Engineer: The target is a helix-turn-helix conjugative transposon-like domain-containing protein from Bacillota.

Target sequence: MNKQNVLPFPIIVLAVQGDVMAMNQILKHFEHYMIKLSQKTLFDEFGNPYIHVEPEIKRTLETKLIMAILNFELI

Starting minibinder: MSSFLESLKDFFKASGDEEMVDLAKLAIEWVKAKKSGDEESARKLLEEIKRFLEEYEKKDDEGVELFRIFFEAVLDYEEQ

Predicted starting complex, target first:
Amino acid sequence: MNKQNVLPFPIIVLAVQGDVMAMNQILKHFEHYMIKLSQKTLFDEFGNPYIHVEPEIKRTLETKLIMAILNFELI
Amino acid sequence: MSSFLESLKDFFKASGDEEMVDLAKLAIEWVKAKKSGDEESARKLLEEIKRFLEEYEKKDDEGVELFRIFFEAVLDYEEQ
């Protein structure tokens, strides 16, 4: 576990300004969170539960996060 | 700013995290109070937001981290 620092503020500023590399850094930082939120418990033909990541949900969350960041207005 | 907070609320709603939806709603009301010049309501709402964030800080909550990153920048701007 190596998250001893939050995202550097300059990276956030760049992403808000539309910098693609900075945006990708933020998306990677929260990727685990979005994967966790995209998980569903499904059941096999025997009724056993298993975890499935829904790609459409993950893509939706990524899109909404990108839109929120781009709508962020500091000044 | 309301466009950002509405988008963030939509993110949390899509994720099913109703507590974070409630936090985003508080922030939206805070912006409305600031825009209307109702500084007393804005202060009370900000205190509620800060209390919420303090309660969840111990849990290392990724949703709280996401909210805090952007909301702290908003606070710095508004406290100028």
């Amino acid at each position: 576990m190596n998250k001893q620092n939050v995202l550097p503020f300059p990276i956030i500023v760049l992403a808000v300004q539309g910098d693609v590399m900075a945006m990708n850094q933020i998306l990677k930082h929260f990727e685990h969170y979005m994967i966790k939120l995209s998980q569903k418990t499904l059941f096999d033909e025997f009724g056993n539960p298993y975890i499935h990541v829904e790609p459409e949900i993950k893509r939706t969350l990524e899109t909404k996060l990108i839109m929120a960041i781009l709508n962020f207005e500091l000044i | 700013m309301s466009s950002f907070l509405e988008s963030l609320k939509d993110f949390f709603k899509a994720s099913g995290d109703e507590e974070m939806v409630d936090l985003a709603k508080l922030a939206i009301e805070w912006v409305k109070a600031k825009k209307s010049g109702d500084e007393e309501s804005a202060r009370k709402l900000l205190e509620e937001i800060k209390r919420f964030l303090e309660e969840y800080e111990k849990k290392d909550d990724e949703g709280v981290e996401l909210f805090r990153i952007f909301f702290e920048a908003v606070l710095d701007y508004e406290e100028q």

Analyst: All structures and binding outcomes here are computed predictions, not laboratory measurements.

Engineer: What does S7A do in the binder's first helix?

Analyst: Ser7 rests against target Ala68 and hydrogen-bonds to Asn71. Predicted affinity is essentially unchanged, so the starting design remains the running best. Alanine keeps only the Ala68 contact, suggesting the hydrogen bond is dispensable.

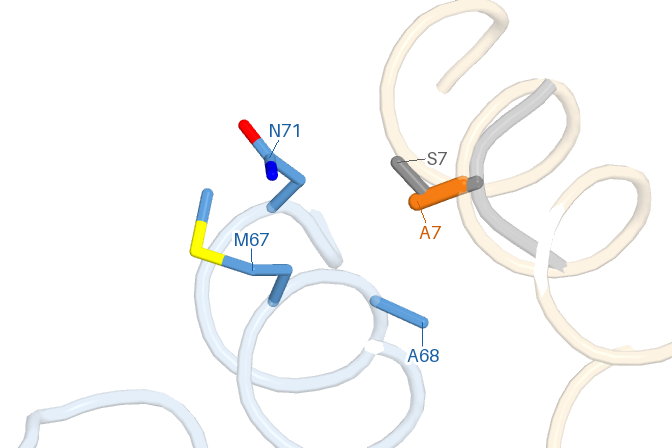
S7A, with the old side chain gray, the new one orange, and target Met67, Ala68 and Asn71 blue. Only one of the repeated predictions is pictured each time, with dashes for its possible hydrogen bonds; some don't hold up in repeat predictions, and the text doesn't count them.

Engineer: And M1S, in the opening loop?

Analyst: Met1 touches target Phe72 and makes a backbone hydrogen bond to Glu73. The predicted effect is neutral, and methionine stays. Serine only grazes target Glu73 and Ile75, so methionine's packing seems to matter little.

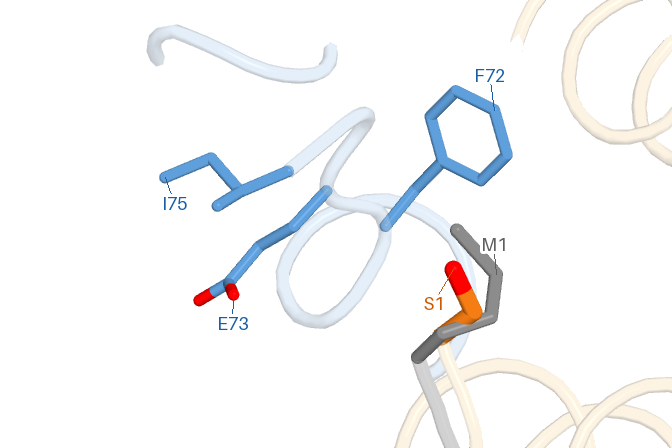
M1S beside target Phe72, Glu73 and Ile75.

Engineer: What about A73I, in helix 4?

Analyst: Ala73 contacts target Phe9. Predicted affinity rises, making this variant the running best. Isoleucine reaches both Phe9 and Phe72 of the target, probably filling hydrophobic space that alanine leaves open. Binder Met1 and Trp30 also pick up target Ile75, while binder Tyr77 loses it.

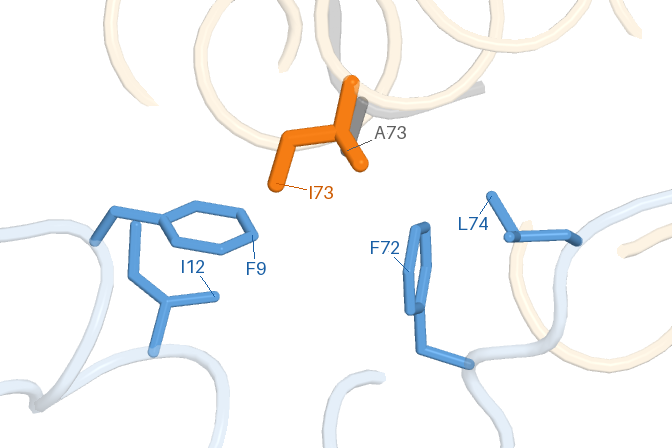
A73I among target Phe9, Ile12, Phe72 and Leu74.

Engineer: Suppose F4L and Y77F come together.

Analyst: Phe4, in helix 1, lies against target Ala68 and Phe72; Tyr77, in helix 4, meets target Leu74. The modelled interaction gets weaker, and both edits are dropped. Leucine retains only Phe72, and Phe77 finds no lasting partner. Lost packing at either position could be responsible.

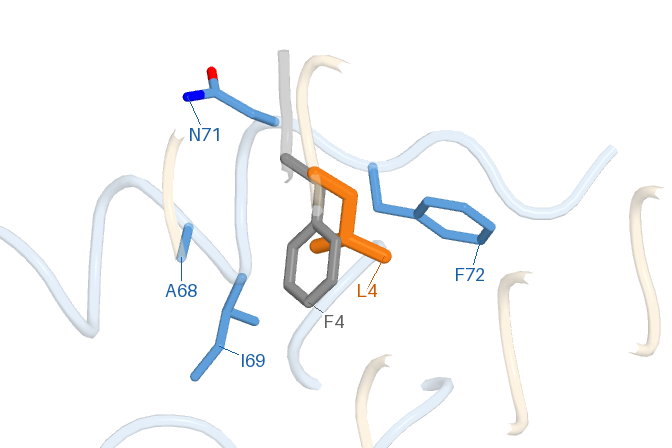
F4L with target Ala68, Ile69, Asn71 and Phe72.

Engineer: How does V74K fare in helix 4?

Analyst: Val74 touches target Phe72, Leu74 and Ile75. Predicted binding holds level, so valine stays. Lysine trades that packing for a hydrogen bond to the target's Ile75 backbone, which may compensate.

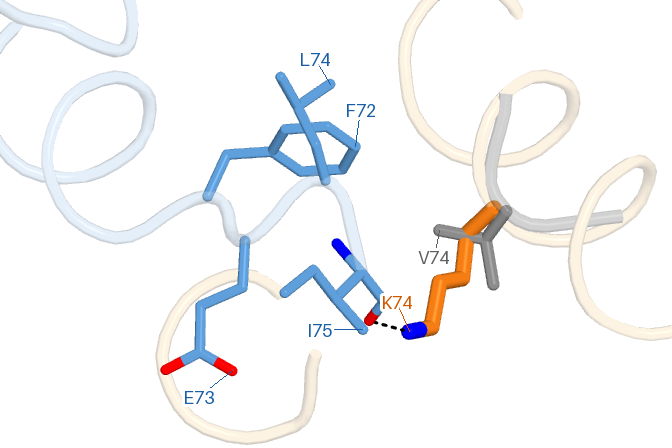
V74K near target Phe72, Glu73, Leu74 and Ile75.

Engineer: And F12L with F70Y?

Analyst: Phe12, in helix 1, just brushes target Tyr33, while Phe70, in helix 4, nestles against target Ile12, Ile69 and Phe72. Predicted affinity falls sharply, and the pair is discarded. The binder cannot be placed reliably, so its new contacts are unknown. Burying tyrosine's hydroxyl among hydrophobic residues could be costly, but neither edit is tested alone.

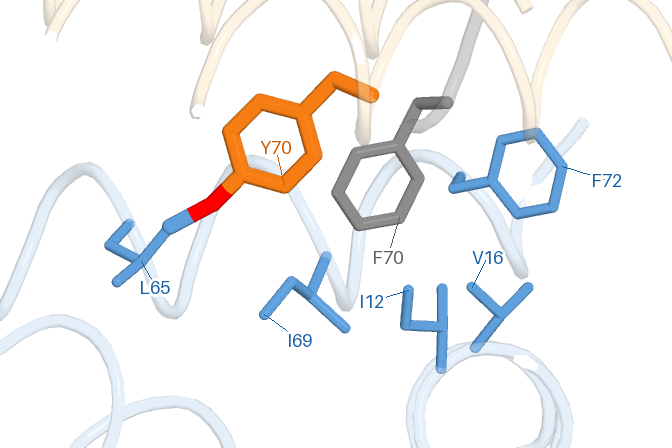
F70Y with target Ile12, Val16, Leu65, Ile69 and Phe72.

Engineer: What happens with D10P?

Analyst: Asp10, in helix 1, has only marginal contact with target Lys64. The predicted effect is strongly negative, so aspartate stays. No dependable bound arrangement emerges. Proline lacks the backbone amide hydrogen that a helix needs, so it probably disrupts this one.

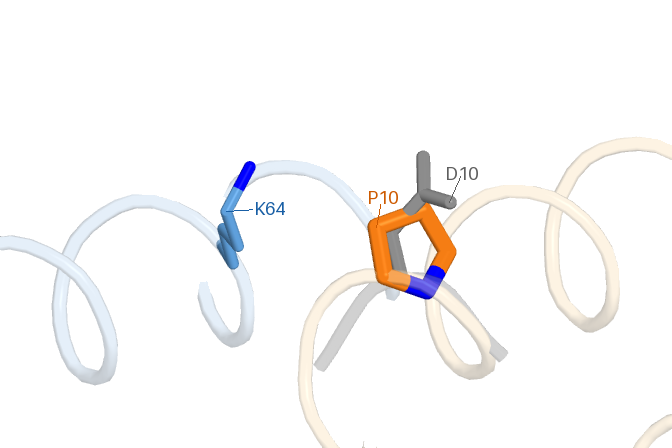
D10P near target Lys64.

Engineer: What about E62A, in helix 4?

Analyst: Glu62 leans on target Tyr33 and forms a salt bridge with Lys36. The modelled interaction is about as strong as before, and the edit is not kept. Alanine still touches Tyr33, suggesting the salt bridge adds little.

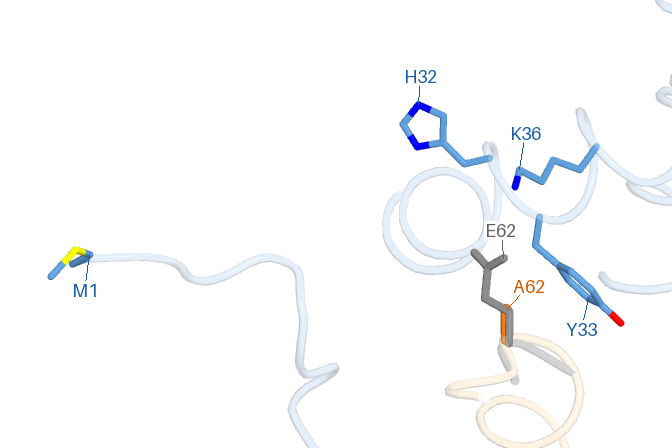
E62A beside target His32, Tyr33 and Lys36.

Engineer: And Y77Q?

Analyst: Tyr77 contacts target Leu74. The modelled interface improves, and Y77Q joins A73I in the running best. Glutamine lies against target Leu74 and Ile75 and hydrogen-bonds to the backbone of Glu73 and Ile75. Its amide can both donate and accept, which likely suits this loop's available backbone. Binder Ile73 also gains target Ile12, though binder Met1 and Trp30 lose target Ile75.

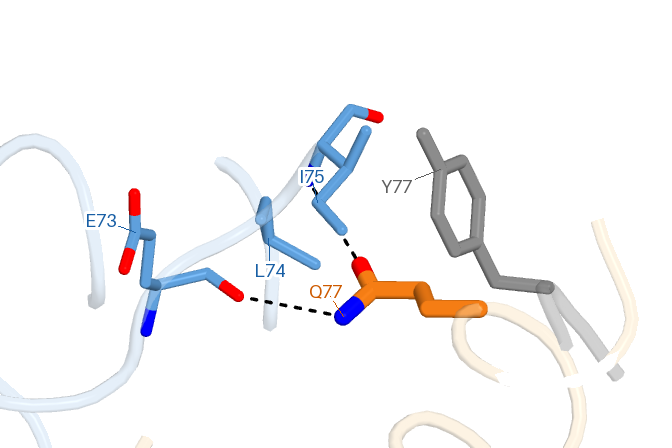
Y77Q alongside target Glu73, Leu74 and Ile75.

Engineer: What does Q77R do there?

Analyst: Gln77 bonds to the target backbone at Glu73 and Ile75. The edit is predicted to impair binding and is dropped. Arginine keeps the Glu73 bond and Leu74 contact but loses Ile75, perhaps because its longer side chain can only donate hydrogen bonds.

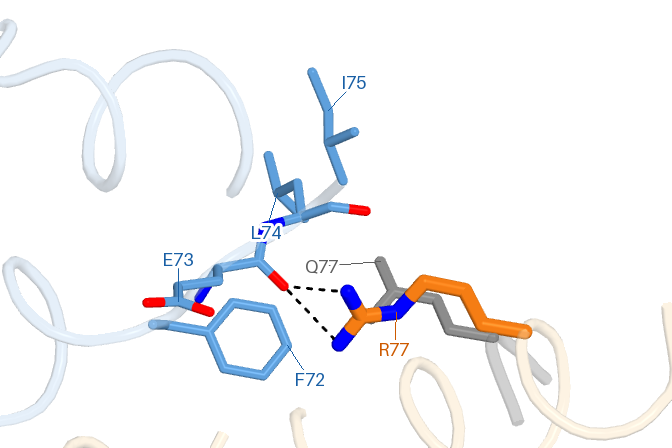
Q77R with target Phe72, Glu73, Leu74 and Ile75.

Engineer: And Q77E?

Analyst: This replaces the same glutamine, with its hold on the target backbone. Predicted affinity falls, so Gln77 remains. Glutamate merely skims the loop, and binder Ile73 loses target Ile12. The shape is similar, so the missing donor or the added charge is the likely cause.

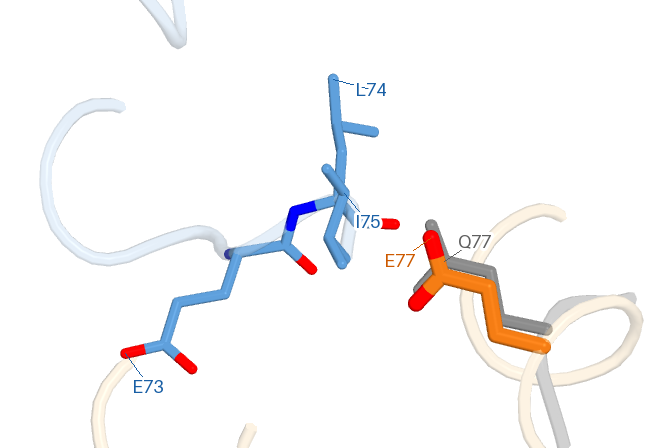
Q77E beside target Glu73, Leu74 and Ile75.

Engineer: How about S15Y, in helix 1?

Analyst: Ser15 touches target Leu37. The modelled interface deteriorates, and serine stays. Tyrosine contacts target Ile57, Thr60 and Leu61 instead. Those added contacts do not explain the decline, though the ring may be too bulky for serine's spot.

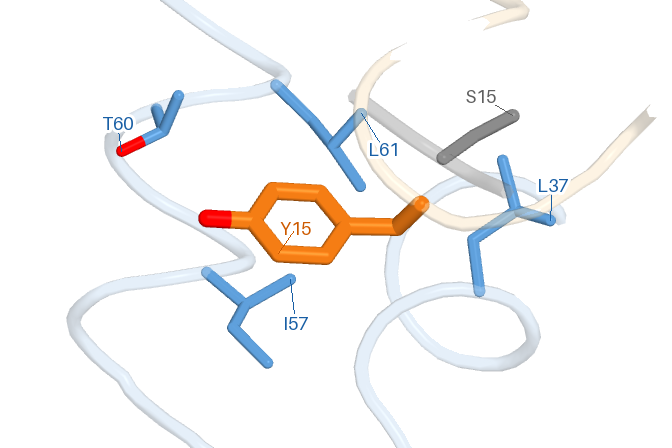
S15Y among target Leu37, Ile57, Thr60 and Leu61.

Engineer: What if M1S is paired with L45Y?

Analyst: Met1 contacts target Phe72, while Leu45, in helix 3, has no persistent target partner. The predicted effect is positive, and both edits enter the running best. Ser1 only grazes target Glu73 and Tyr45 stays off the interface, so the contacts offer no explanation. M1S alone is neutral earlier, which hints at L45Y, but in a different background.

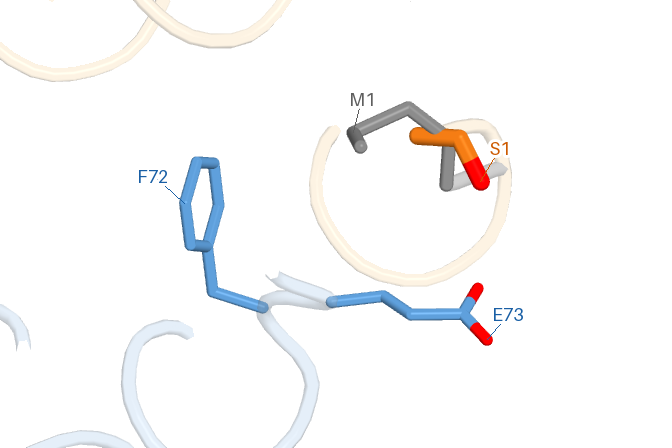
M1S near target Phe72 and Glu73.

Engineer: And L8Y with S15V, both in helix 1?

Analyst: Leu8 scarcely reaches target Ala68, and Ser15 meets target Leu37. The modelled interaction gets weaker, so neither is kept. Tyr8 remains marginal, while Val15 touches target Leu37 and Leu61. Binder Phe11 loses target Tyr33, and binder Gln77 loses its bond to target Ile75, so the extra bulk may shift how the binder sits.

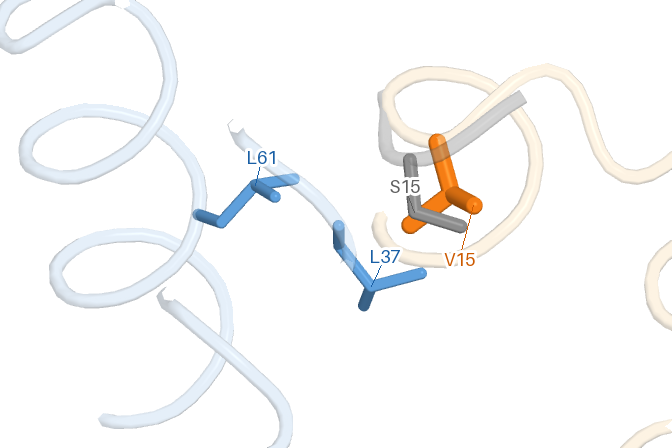
S15V beside target Leu37 and Leu61.

Engineer: What do E62L and V74A do together?

Analyst: Glu62 engages target His32, Tyr33 and Lys36, and Val74 touches target Phe72. The pair is predicted to impair binding and is set aside. Leucine lies against target Phe30 and Tyr33 without polar bonds, alanine keeps Phe72, and binder Ile73 loses target Ile12. Since E62A and V74K are each tolerated earlier, the cause may lie in these particular replacements or their combination.

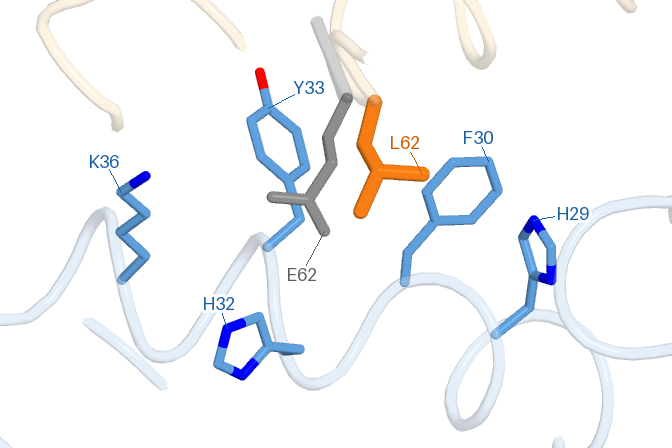
E62L with target His29, Phe30, His32, Tyr33 and Lys36.

Engineer: How about F4L with I69R?

Analyst: Phe4 contacts target Ala68 and Phe72, and the binder's Ile69, in helix 4, touches target Leu7. The modelled interface deteriorates greatly, and the running best stands. Leucine again loses Ala68, while arginine hydrogen-bonds to the Leu7 backbone. Binder Leu66, Phe70 and Gln77 each lose an interaction too, suggesting a wider disturbance that either edit could cause.

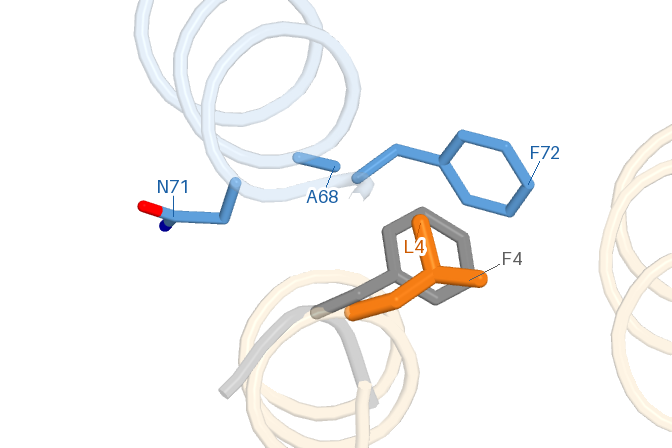
F4L near target Ala68, Asn71 and Phe72.

Engineer: And F4T with I69L?

Analyst: Again, binder Phe4 starts on target Ala68 and Phe72, and binder Ile69 on target Leu7. Predicted affinity falls steeply, so both edits are dropped. Threonine touches target Asn71 and Phe72 and bonds to their backbone, while leucine meets target Ile12 and Phe30. Every variant replacing Phe4 does worse, suggesting its ring matters, although each carries another edit.

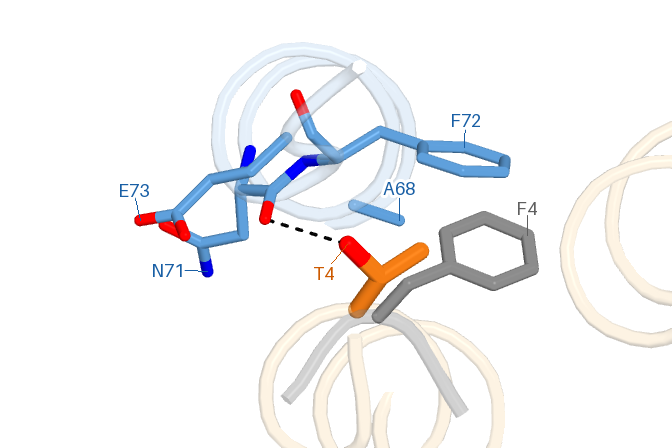
F4T with target Ala68, Asn71, Phe72 and Glu73.

Engineer: What about S3K with K50Y?

Analyst: Ser3, in helix 1, lightly brushes target Asn71, and Lys50, in helix 3, makes no consistent target contact. The modelled interaction gets stronger, and this variant becomes the running best. Lys3 settles against Asn71, Tyr50 stays off the interface, and binder Glu62 gains a hydrogen bond to the target's Tyr33 backbone. Lysine's longer reach may help, but the two contributions cannot be separated.

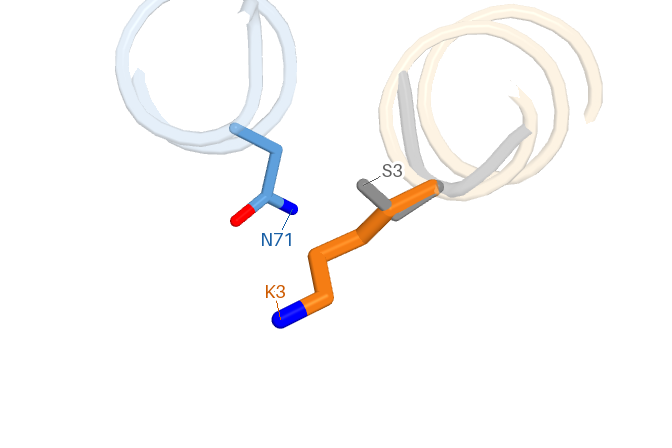
S3K beside target Asn71.

Engineer: And L66I, in helix 4?

Analyst: Leu66 sits against target Phe30 and Leu65. The predicted effect is negative, so leucine stays. Isoleucine keeps Phe30 but exchanges Leu65 for target Tyr33. Branching nearer the backbone probably fits this hydrophobic patch less well.

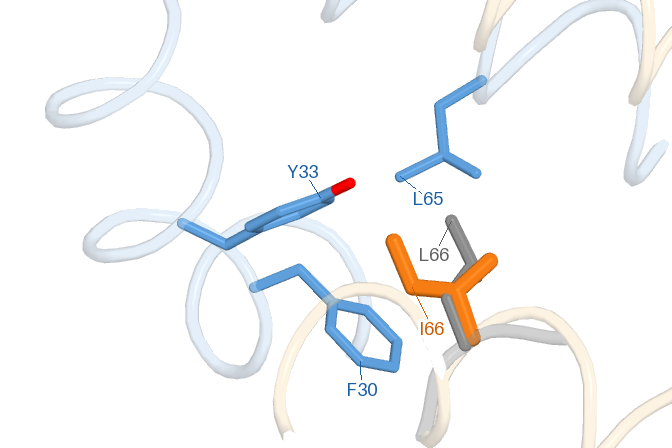
L66I among target Phe30, Tyr33 and Leu65.

Engineer: Which design is best overall?

Analyst: The one carrying M1S, S3K, L45Y, K50Y, A73I and Y77Q. Its predicted binding is far better than the starting design's, and its interface is modelled with confidence.

Final sequence: SSKFLESLKDFFKASGDEEMVDLAKLAIEWVKAKKSGDEESARKYLEEIYRFLEEYEKKDDEGVELFRIFFEIVLDQEEQ

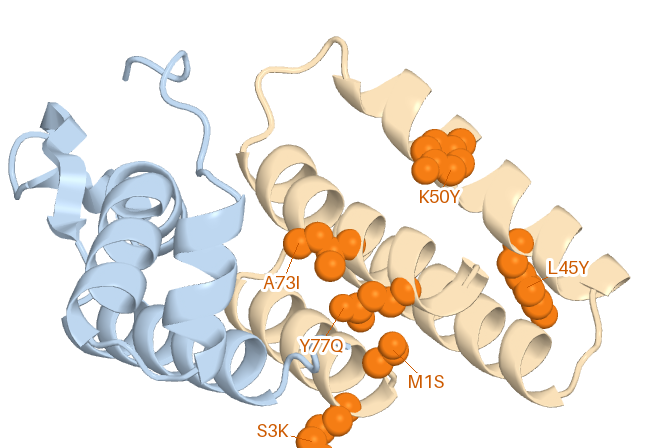
The final complex, with the target pale blue, the binder pale orange, and side chains that differ from the start as orange spheres.

Engineer: So what does this target want from a binder?

Analyst: The predictions favor a closely fitted hydrophobic face on binder helices 1 and 4. In helix 1, Phe4 covers target Ala68 and Phe72, while Phe11, never edited, spans target Tyr33, Met34, Leu61, Lys64 and Leu65. In helix 4, they favor leucine over isoleucine at 66 and isoleucine over alanine at 73, with binder Phe70 between them. At 77 they favor glutamine, whose neutral amide bonds to the target's loop backbone.

The polar contacts of binder Ser7 and Glu62 appear individually dispensable. The predictions argue against proline at binder position 10, arginine or glutamate at 77, and a bulky ring at 15. Replacing binder Phe4 or Phe70 also looks risky, though that evidence comes only from paired edits.